# Side-chain variants of a minibinder against a JAB domain-containing protein

The starting design was a 65-residue minibinder that laid two helices and an N-terminal loop against a JAB domain-containing protein from Alphaproteobacteria. All structures and outcomes here were computed, and none was measured experimentally.

Target sequence: MQDEYLLWRDPAPGPYVPIGSVLRLPPTAISATRELLQREGRRESCVFWYGERDGDTALVRSVRAPTQRSMPGNYHVEPDAISEMVRDLPEGWKPLAQIHSHPGMGTEHSRYDDRMISSRRILSIVFPIYGVPAAPWPQGIGVHEWQNDYWHMLSPGQVHGRLEVIAAPAVDRRDFR

Starting binder sequence: GIRSFTGKGDEDLAFEFFFKVEWHLNRGWAEEALEMLDFEEEEFKKNPKIYKQFQKLKQKVLAAL

In silico complex, binder last:
Amino acid sequence: MQDEYLLWRDPAPGPYVPIGSVLRLPPTAISATRELLQREGRRESCVFWYGERDGDTALVRSVRAPTQRSMPGNYHVEPDAISEMVRDLPEGWKPLAQIHSHPGMGTEHSRYDDRMISSRRILSIVFPIYGVPAAPWPQGIGVHEWQNDYWHMLSPGQVHGRLEVIAAPAVDRRDFR
Amino acid sequence: GIRSFTGKGDEDLAFEFFFKVEWHLNRGWAEEALEMLDFEEEEFKKNPKIYKQFQKLKQKVLAAL
């Protein structure tokens, strides 16, 4: 058994404080994300959500997989790949979340994950088992949000308040790989 | 950017990486574990002390193929 300390992040400096914001997503955002993540098989990969913000709500309108290097236990996205991915993004659509997959059921951030998120103003969302569905949405999904110099993992109750599935047009799905 | 696993202050990232390799190996995914090692080997060569640990793990993975 490996020493669990090797995966230990510093403890949070304080508790997560819910911010009253809701990210809304059509069911196609979830299915497109899973399909894109699963294309890499047993390799971690990354997907981005873009869309519109309106006050304390946002709506996912586009799901995009950038050019990237996918490995069984890591992924890497270069800044040029992000520039390529957003070149044709409609004006006013903003980054809303960065998603990546983990090999197993665990969806906590590693220290590596803490450093890989492109913006501290978006959600970081982790899908278990390389994106293969294992439980009803949003069970088993790790949702992380930056507060007080730390990526907080939201509790299940907090996730239910932060993400809302709604009827909305199918997402614009793009695979730049 | 590209992250260093072997720079000063990045030793925890190296140990985390080794744990992930072991996790794949213990799941019976020795080929995947080897792929992880091969991808990062040149970075790990930059720190001889950490690279010794890398090499020991690589031998363990190779033995499990």
């Amino acid at each position: 058994m490996q020493d669990e300390y090797l995966l230990w992040r510093d403890p949070a400096p304080g508790p997560y404080v819910p911010i009253g914001s809701v990210l809304r997503l059509p069911p196609t955002a979830i299915s497109a994300t899973r399909e894109l993540l699963q294309r890499e098989g047993r390799r971690e990969s990354c997907v981005f959500w873009y869309g519109e913000r309106d006050g304390d709500t946002a709506l996912v309108r586009s799901v995009r997989a950038p050019t990237q290097r996918s490995m069984p236990g890591n992924y890497h996205v270069e800044p040029d790949a992000i520039s390529e991915m957003v070149r044709d993004l409609p004006e006013g659509w903003k980054p809303l979340a960065q998603i990546h997959s983990h090999p197993g059921m665990g969806t906590e951030h590693s220290r590596y994950d803490d450093r890989m998120i492109s913006s501290r103003r978006i959600l970081s969302i982790v899908f278990p088992i390389y994106g293969v569905p294992a439980a009803p949405w949003p069970q088993g999904i790790g949702v992380h949000e930056w507060q007080n110099d730390y990526w907080h993992m939201l509790s299940p109750g907090q996730v239910h308040g932060r993400l809302e599935v709604i009827a909305a047009p199918a997402v614009d799905r793009r695979d730049f790989r | 950017g590209i992250r260093s696993f072997t720079g000063k202050g990045d030793e925890d990232l190296a140990f985390e990486f080794f744990f992930k390799v072991e996790w794949h190996l213990n799941r019976g995914w020795a080929e995947e574990a080897l792929e992880m090692l091969d991808f990062e080997e040149e970075e790990f060569k930059k720190n001889p002390k950490i690279y010794k640990q890398f090499q020991k793990l690589k031998q363990k993975v190779l033995a499990a193929l």

The binder's first helix ran from the target helix bearing Arg111, Tyr112 and Arg115 across the target loops around Pro72 and Pro103. Its second helix faced target Arg42, Arg43, Arg69 and Met71. Each variant was made from, and compared with, the best design at that point, called the parent sequence. Mutations always refer to the binder.

## The N-terminal loop and the helical face

The first variant was p.Ile2Phe/p.Phe15Lys. Loop residue Ile2 had only grazed target His76, and Phe15 in the first helix had no steady partner. With both mutations applied, contact with the target was predicted to strengthen greatly, and this became the parent sequence. Phe2 merely brushed target Arg115 and Met116, and Lys15 made no lasting contact, but binder Phe19 and Trp23 gained packing on target Leu6 and Asp3, respectively. The helix may have settled more favorably, though neither mutation could be credited alone.

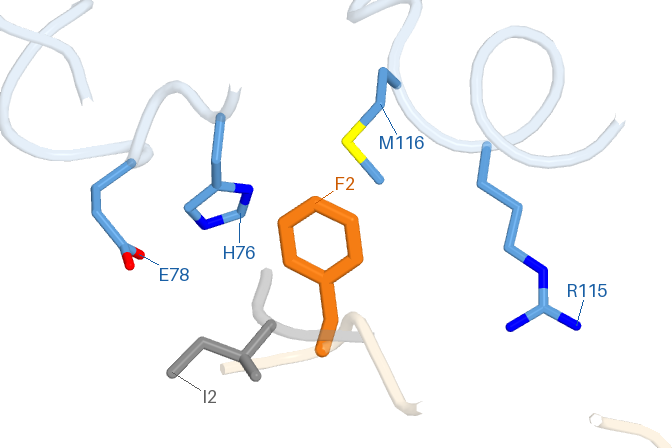
The p.Ile2Phe site, with the old side chain gray, the new one orange, and target His76, Glu78, Arg115 and Met116 blue. Here and below, any dashes link polar atoms that lie close in one sampled model; the discussion ignores those that don't recur across predictions.

In p.Arg27Met/p.Phe39Glu, the first helix gave up an arginine that lay against target Met1, and the second a ring resting on target Arg69 and Met71. The prediction: a far worse binder. No reliable placement emerged, so the contacts could not show which mutation was responsible.

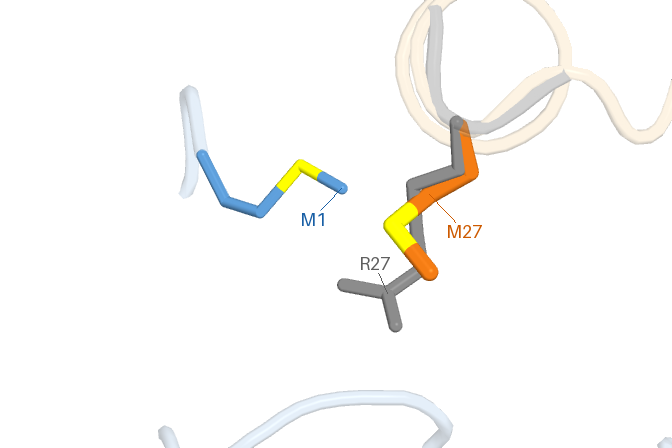
The p.Arg27Met site beside target Met1, with the variant laid onto the parent's pose.

The single mutation p.Lys20Leu replaced a first-helix lysine that hydrogen-bonded to target Asn74 and the backbone of target Gly73. The model said this severely weakened the interface, and it found no convincing way to seat the binder. Leucine's side chain cannot donate hydrogen bonds, so the lost amine had probably anchored the helix to this loop.

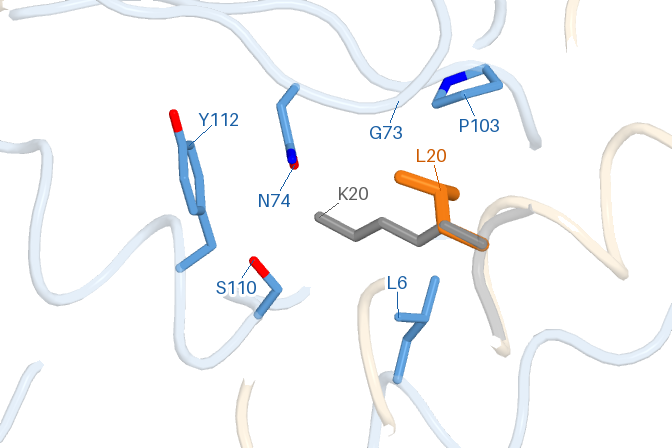
The p.Lys20Leu variant overlaid on the parent's pose, with target Leu6, Gly73, Asn74, Pro103, Ser110 and Tyr112.

Next came p.Phe5Val/p.His24Arg. Loop residue Phe5 had leaned on target Tyr112, while His24 of the first helix sat against target Pro72 and Pro103, hydrogen-bonding to the Pro72 backbone and target Tyr130. The modelled interaction lost much of its strength against the parent sequence, and its geometry became uncertain. Arginine may have fitted poorly where a compact ring both packed and bonded, but the smaller valine could also have contributed.

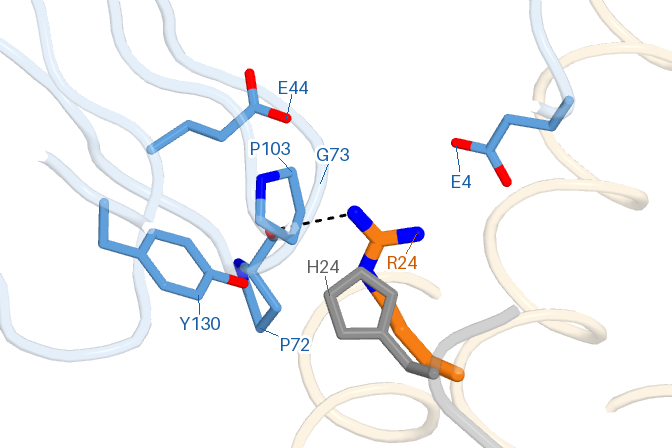
The p.His24Arg site among target Glu4, Glu44, Pro72, Gly73, Pro103 and Tyr130.

Just before the first helix, p.Gly9Gln added a side chain to a loop glycine that scarcely reached target Arg115. Computed against the parent sequence, the outcome was negative for binding. Gln9 touched that arginine no more firmly, and binder Phe5 came off target Tyr112. Glycine allows backbone angles that other residues resist, and the loop may have relied on that freedom.

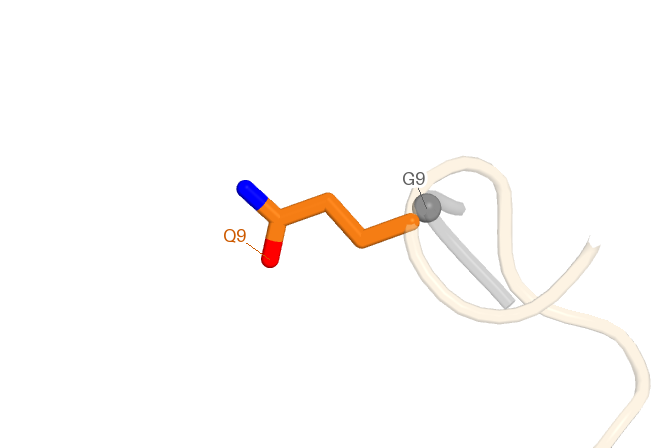
The p.Gly9Gln site, with no target residue near enough to be drawn.

## Charged positions across the interface

The variant p.Arg27Gln/p.Glu32Asn neutralized two residues: Arg27, which lay on target Met1, and second-helix Glu32, which touched target Arg42 and Pro72 and formed a salt bridge with the former. With these changes, contact was expected to weaken sharply. Gln27 found no steady partner and Asn32 kept only the proline. Binder Asp12, Phe19 and Trp23 also lost their respective contacts with target Trp8, Leu6 and Asp3. The missing salt bridge was a plausible cause, alongside a looser hold on the target's N-terminal segment.

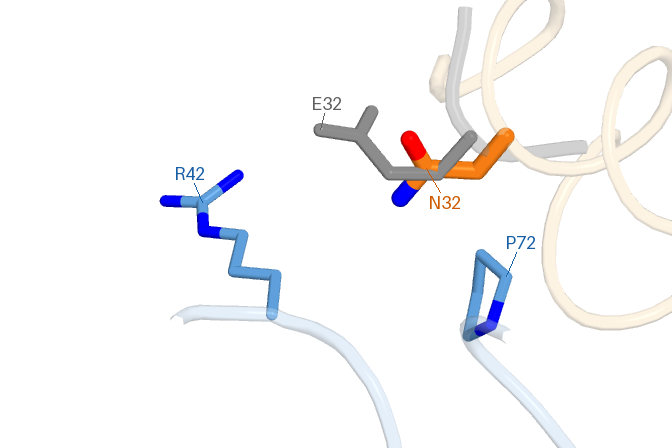
The p.Glu32Asn site with target Arg42 and Pro72.

In p.Arg3Leu/p.Glu16Ile, two charges became aliphatic. Loop residue Arg3 had rested on target His76 and Tyr112 and hydrogen-bonded to the tyrosine, though close to the like charge of target Arg69. Glu16, in the first helix, had lain against target Ser110 and Arg111 and bonded to the backbone of Arg111 and Tyr112. The predicted result: a much poorer binder, with no dependable pose. A carboxylate suits the exposed backbone amides at the start of a helix, and isoleucine presumably left those of the target unsatisfied, although its effect was not isolated.

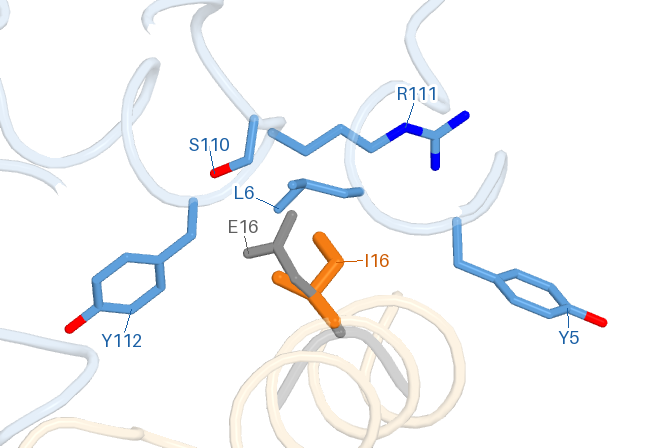
The p.Glu16Ile site with target Tyr5, Leu6, Ser110, Arg111 and Tyr112.

The pair p.Asp10Glu/p.Arg27Gly altered both ends of the first helix, where Asp10 formed a salt bridge with target Arg115 and Arg27 met target Met1. According to the model, the interface weakened drastically, and the binder could not be placed with confidence. Glycine may have frayed the helix end as well as removing a contact, while the longer acid kept its charge but may have sat differently.

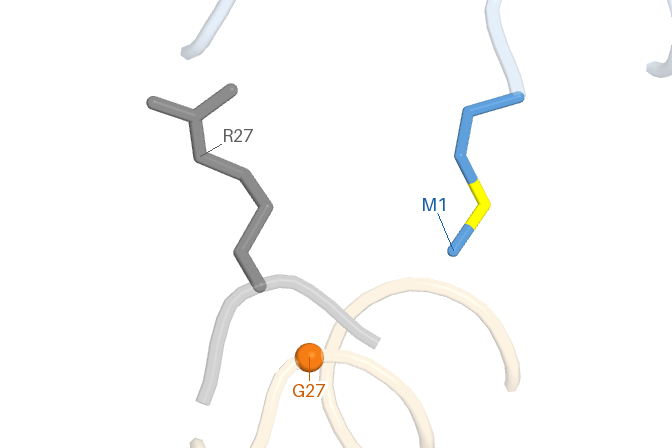
The p.Arg27Gly site next to target Met1.

With p.Lys20Met/p.Glu35Leu, hydrophobic residues replaced Lys20, the partner of target Gly73 and Asn74, and second-helix Glu35, which paired with target Arg43 and touched Pro72. The predicted interaction fell far short of the parent's, with no trustworthy arrangement to inspect. Methionine approaches lysine in length but lacks its amine, so the result was consistent with a need for hydrogen bonding at position 20.

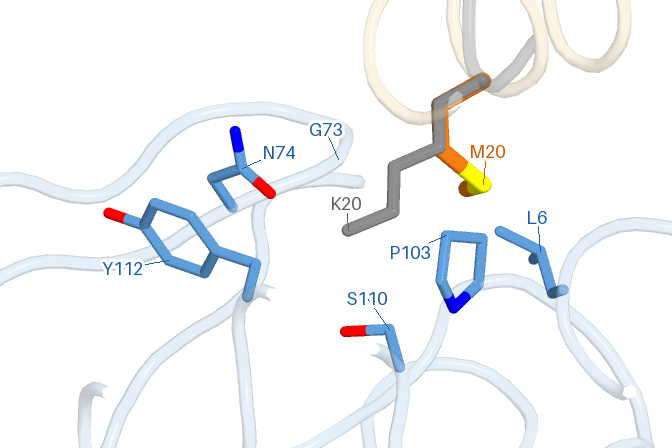
The p.Lys20Met site superimposed on the parent's pose, with target Leu6, Gly73, Asn74, Pro103, Ser110 and Tyr112.

## Aromatic and acidic side chains

The variant p.Phe19Glu/p.Trp29Glu put acids in place of two rings. Phe19 of the first helix had covered target Tyr5 and Leu6, and Trp29, in the loop between the helices, had lain on target Arg42 and Tyr130. The computed outcome was strongly negative for binding, and the complex was left poorly defined. Glutamate probably could not replace the broad packing surface of one or both rings.

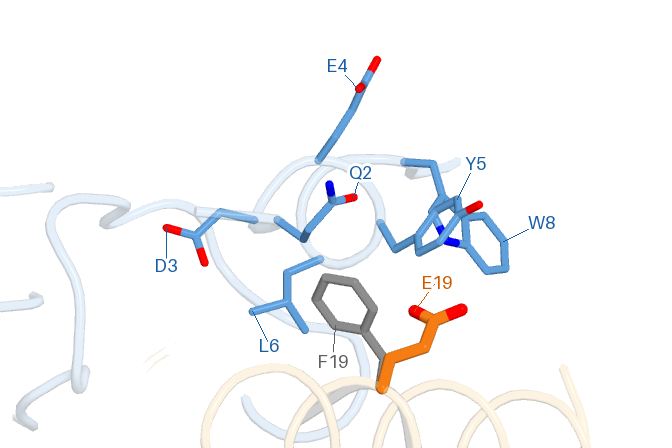
The p.Phe19Glu site laid onto the parent's pose, with target Gln2, Asp3, Glu4, Tyr5, Leu6 and Trp8.

On the second helix, p.Glu35Leu/p.Glu40Tyr removed the acid that met target Arg43 and Pro72 and another that only skimmed target Met71. When both were applied, contact was predicted to weaken greatly. No credible pose remained to explain why, although losing two negative charges near an arginine-rich surface, or accommodating the new hydrophobic groups, could have been costly.

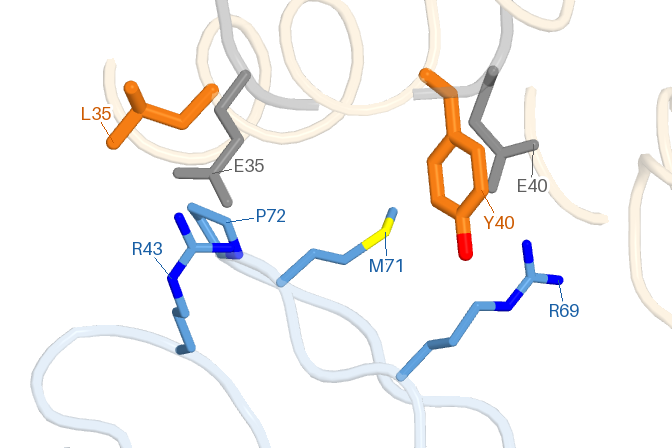
The p.Glu35Leu/p.Glu40Tyr sites with target Arg43, Arg69, Met71 and Pro72.

In p.Arg3Trp/p.Glu16Trp, tryptophans replaced the arginine lying on target His76 and Tyr112 and the glutamate bonded to the backbone of target Arg111 and Tyr112. The forecast: a far weaker binder, whose position was unresolved. Like isoleucine, tryptophan at position 16 could not accept those hydrogen bonds, and its bulk may have added crowding.

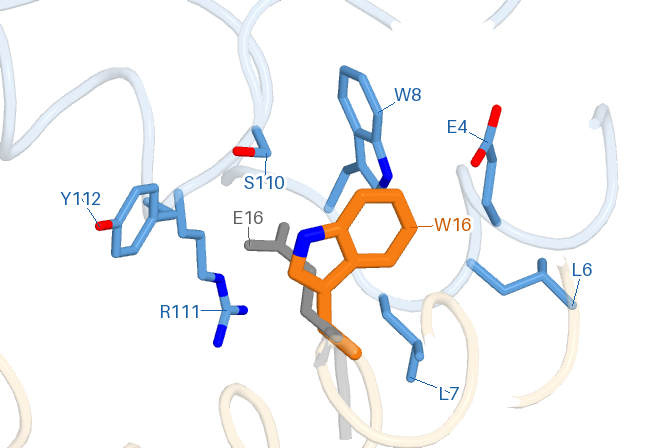
The p.Glu16Trp site with target Glu4, Leu6, Leu7, Trp8, Ser110, Arg111 and Tyr112.

The mutation p.Glu32Asp shortened by one methylene the acid that bridged to target Arg42 and touched Pro72. The model said this strengthened the interface, and the variant became the parent sequence. Asp32 kept the salt bridge and the proline contact. Binder Lys20 gained a hydrogen bond to target Ser110, while binder Trp29 left target Tyr130. The shorter side chain may have held the same charge pair with less flexibility to give up.

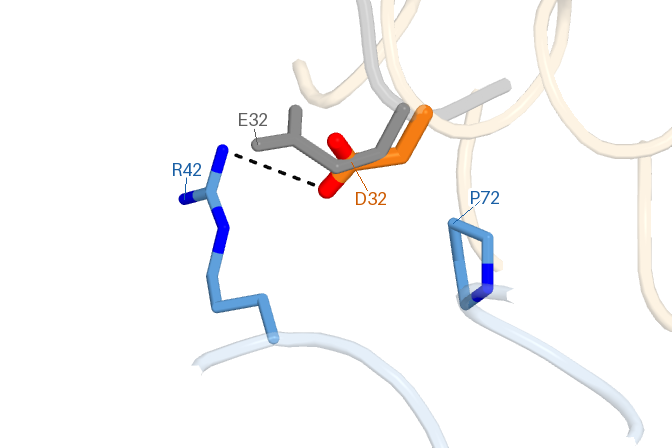
The p.Glu32Asp site beside target Arg42 and Pro72.

The variant p.Arg3Glu/p.Phe19Glu changed Arg3, by then resting only on target His76, and Phe19, which spread over target Gln2, Tyr5, Leu6 and Leu7. Its modelled interaction lost strength against the parent sequence. Glu3 had no stable partner, and Glu19 only grazed target Tyr5, Leu7 and Trp8. Binder Phe2 picked up target Tyr112, but binder Lys20 and His24 lost target Ser110 and Tyr5, respectively. Both variants carrying Glu19 had fared poorly, suggesting that this largely nonpolar patch preferred a ring.

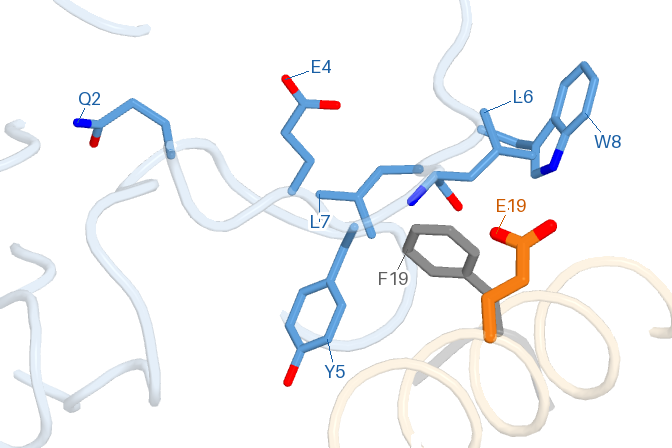
The p.Phe19Glu site with target Gln2, Glu4, Tyr5, Leu6, Leu7 and Trp8.

Both mutations of p.Asp12Pro/p.Trp23Asp fell in the first helix. Asp12 had formed a salt bridge with target Arg111, while Trp23 lay against target Tyr5, Pro103 and Gly104 and hydrogen-bonded to the backbone of target Asp3. The calculation came out negative for binding. Pro12 still touched the arginine without a charge pair, and Asp23 barely reached target Met1. Binder Lys15 gained packing on target Trp8 and binder Glu16 a bond to target Ser110, but binder Phe19 and His24 lost some packing. Losing the indole, the salt bridge or both probably outweighed those gains.

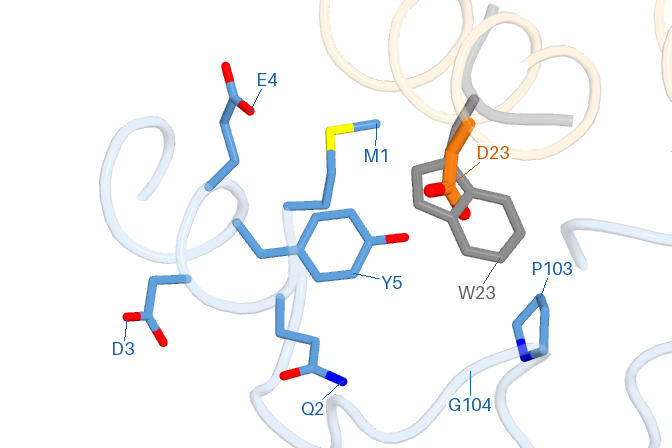
The p.Trp23Asp site with target Met1, Gln2, Asp3, Glu4, Tyr5, Pro103 and Gly104.

## The second helix and the target's arginines

In p.Arg3Ile/p.Phe39Glu, the arginine on target His76 became aliphatic, and the ring on target Arg69 and Met71 became acidic. With the pair applied, contact was expected to strengthen, and both mutations were carried forward. Glu39 formed a salt bridge with Arg69 and kept Met71, while Ile3 only brushed target Asn74 and Tyr112. The binder shifted, bringing its Phe2 onto target Arg69, Met71 and Asn74, while its Phe5 left target Tyr112 and its Asp10 and Leu13 left target Arg115. Better charge matching around Arg69 was a likely reason. Glu39 had earlier accompanied a large predicted loss alongside p.Arg27Met, so its company or the parent background evidently mattered.

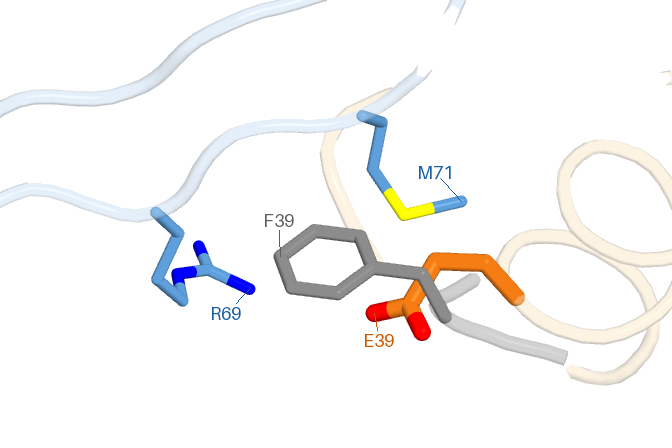
The p.Phe39Glu site with target Arg69 and Met71.

The mutation p.Glu35Asn neutralized the acid that paired with target Arg43 and now lay on target Met71. The prediction: essentially no change in binding, and the parent sequence was kept. Asn35 lost the salt bridge and hardly touched the methionine. That bridge apparently contributed little here, so the earlier losses with Leu35 may have reflected the accompanying mutations or leucine itself.

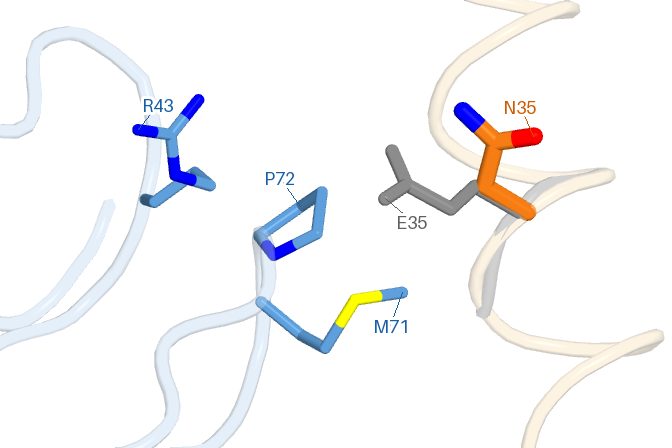
The p.Glu35Asn site with target Arg43, Met71 and Pro72.

With p.Asp32Asn, an amide of nearly the same shape replaced the acid that bridged to target Arg42 and touched Pro72. The model said the interface weakened. Asn32 retained only the proline contact, and binder Met36 gained target Gly73 while binder Leu13 lost target Tyr112. Because size scarcely changed, the negative charge was probably what mattered.

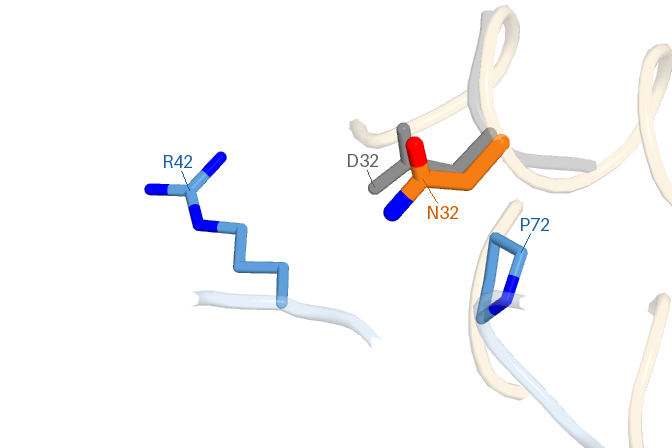
The p.Asp32Asn site with target Arg42 and Pro72.

## What this target wants from a binder

The best design overall carried p.Ile2Phe/p.Arg3Ile/p.Phe15Lys/p.Glu32Asp/p.Phe39Glu. It was predicted to bind far better than the start, through a confidently modelled interface.

Final binder sequence: GFISFTGKGDEDLAKEFFFKVEWHLNRGWAEDALEMLDEEEEEFKKNPKIYKQFQKLKQKVLAAL

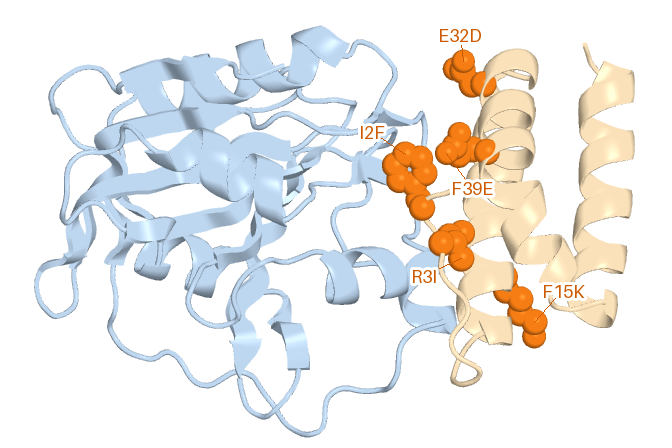
The whole final complex, with the target pale blue, the binder pale orange and the side chains that differ from the start as orange spheres.

The predictions favored polar anchors on the binder's first helix: Lys20 donating hydrogen bonds to target Gly73 and Asn74, Glu16 accepting them from the backbone of target Arg111 and Tyr112, and His24 fitted against target Pro72, Pro103 and Tyr130. Of these, only Lys20 was tested alone.

Around them, the favored design placed rings, although the evidence came from paired mutations. Binder Phe19 lay on the target's N-terminal helix, Trp23 on target Pro103 and Gly104, and Trp29 on target Arg42. Binder Phe2 ended up nestled among target Arg69, Met71, Asn74, Tyr75, His76 and Tyr112.

On the second helix, the predictions favored a short acid at position 32 facing target Arg42 and, together with Ile3, a glutamate at 39 facing target Arg69, whereas position 35 tolerated a neutral amide. They argued for keeping binder Gly9 and probably Arg27, and against making the polar anchors hydrophobic, neutralizing position 32, or putting acids in place of the rings at 19 and 23.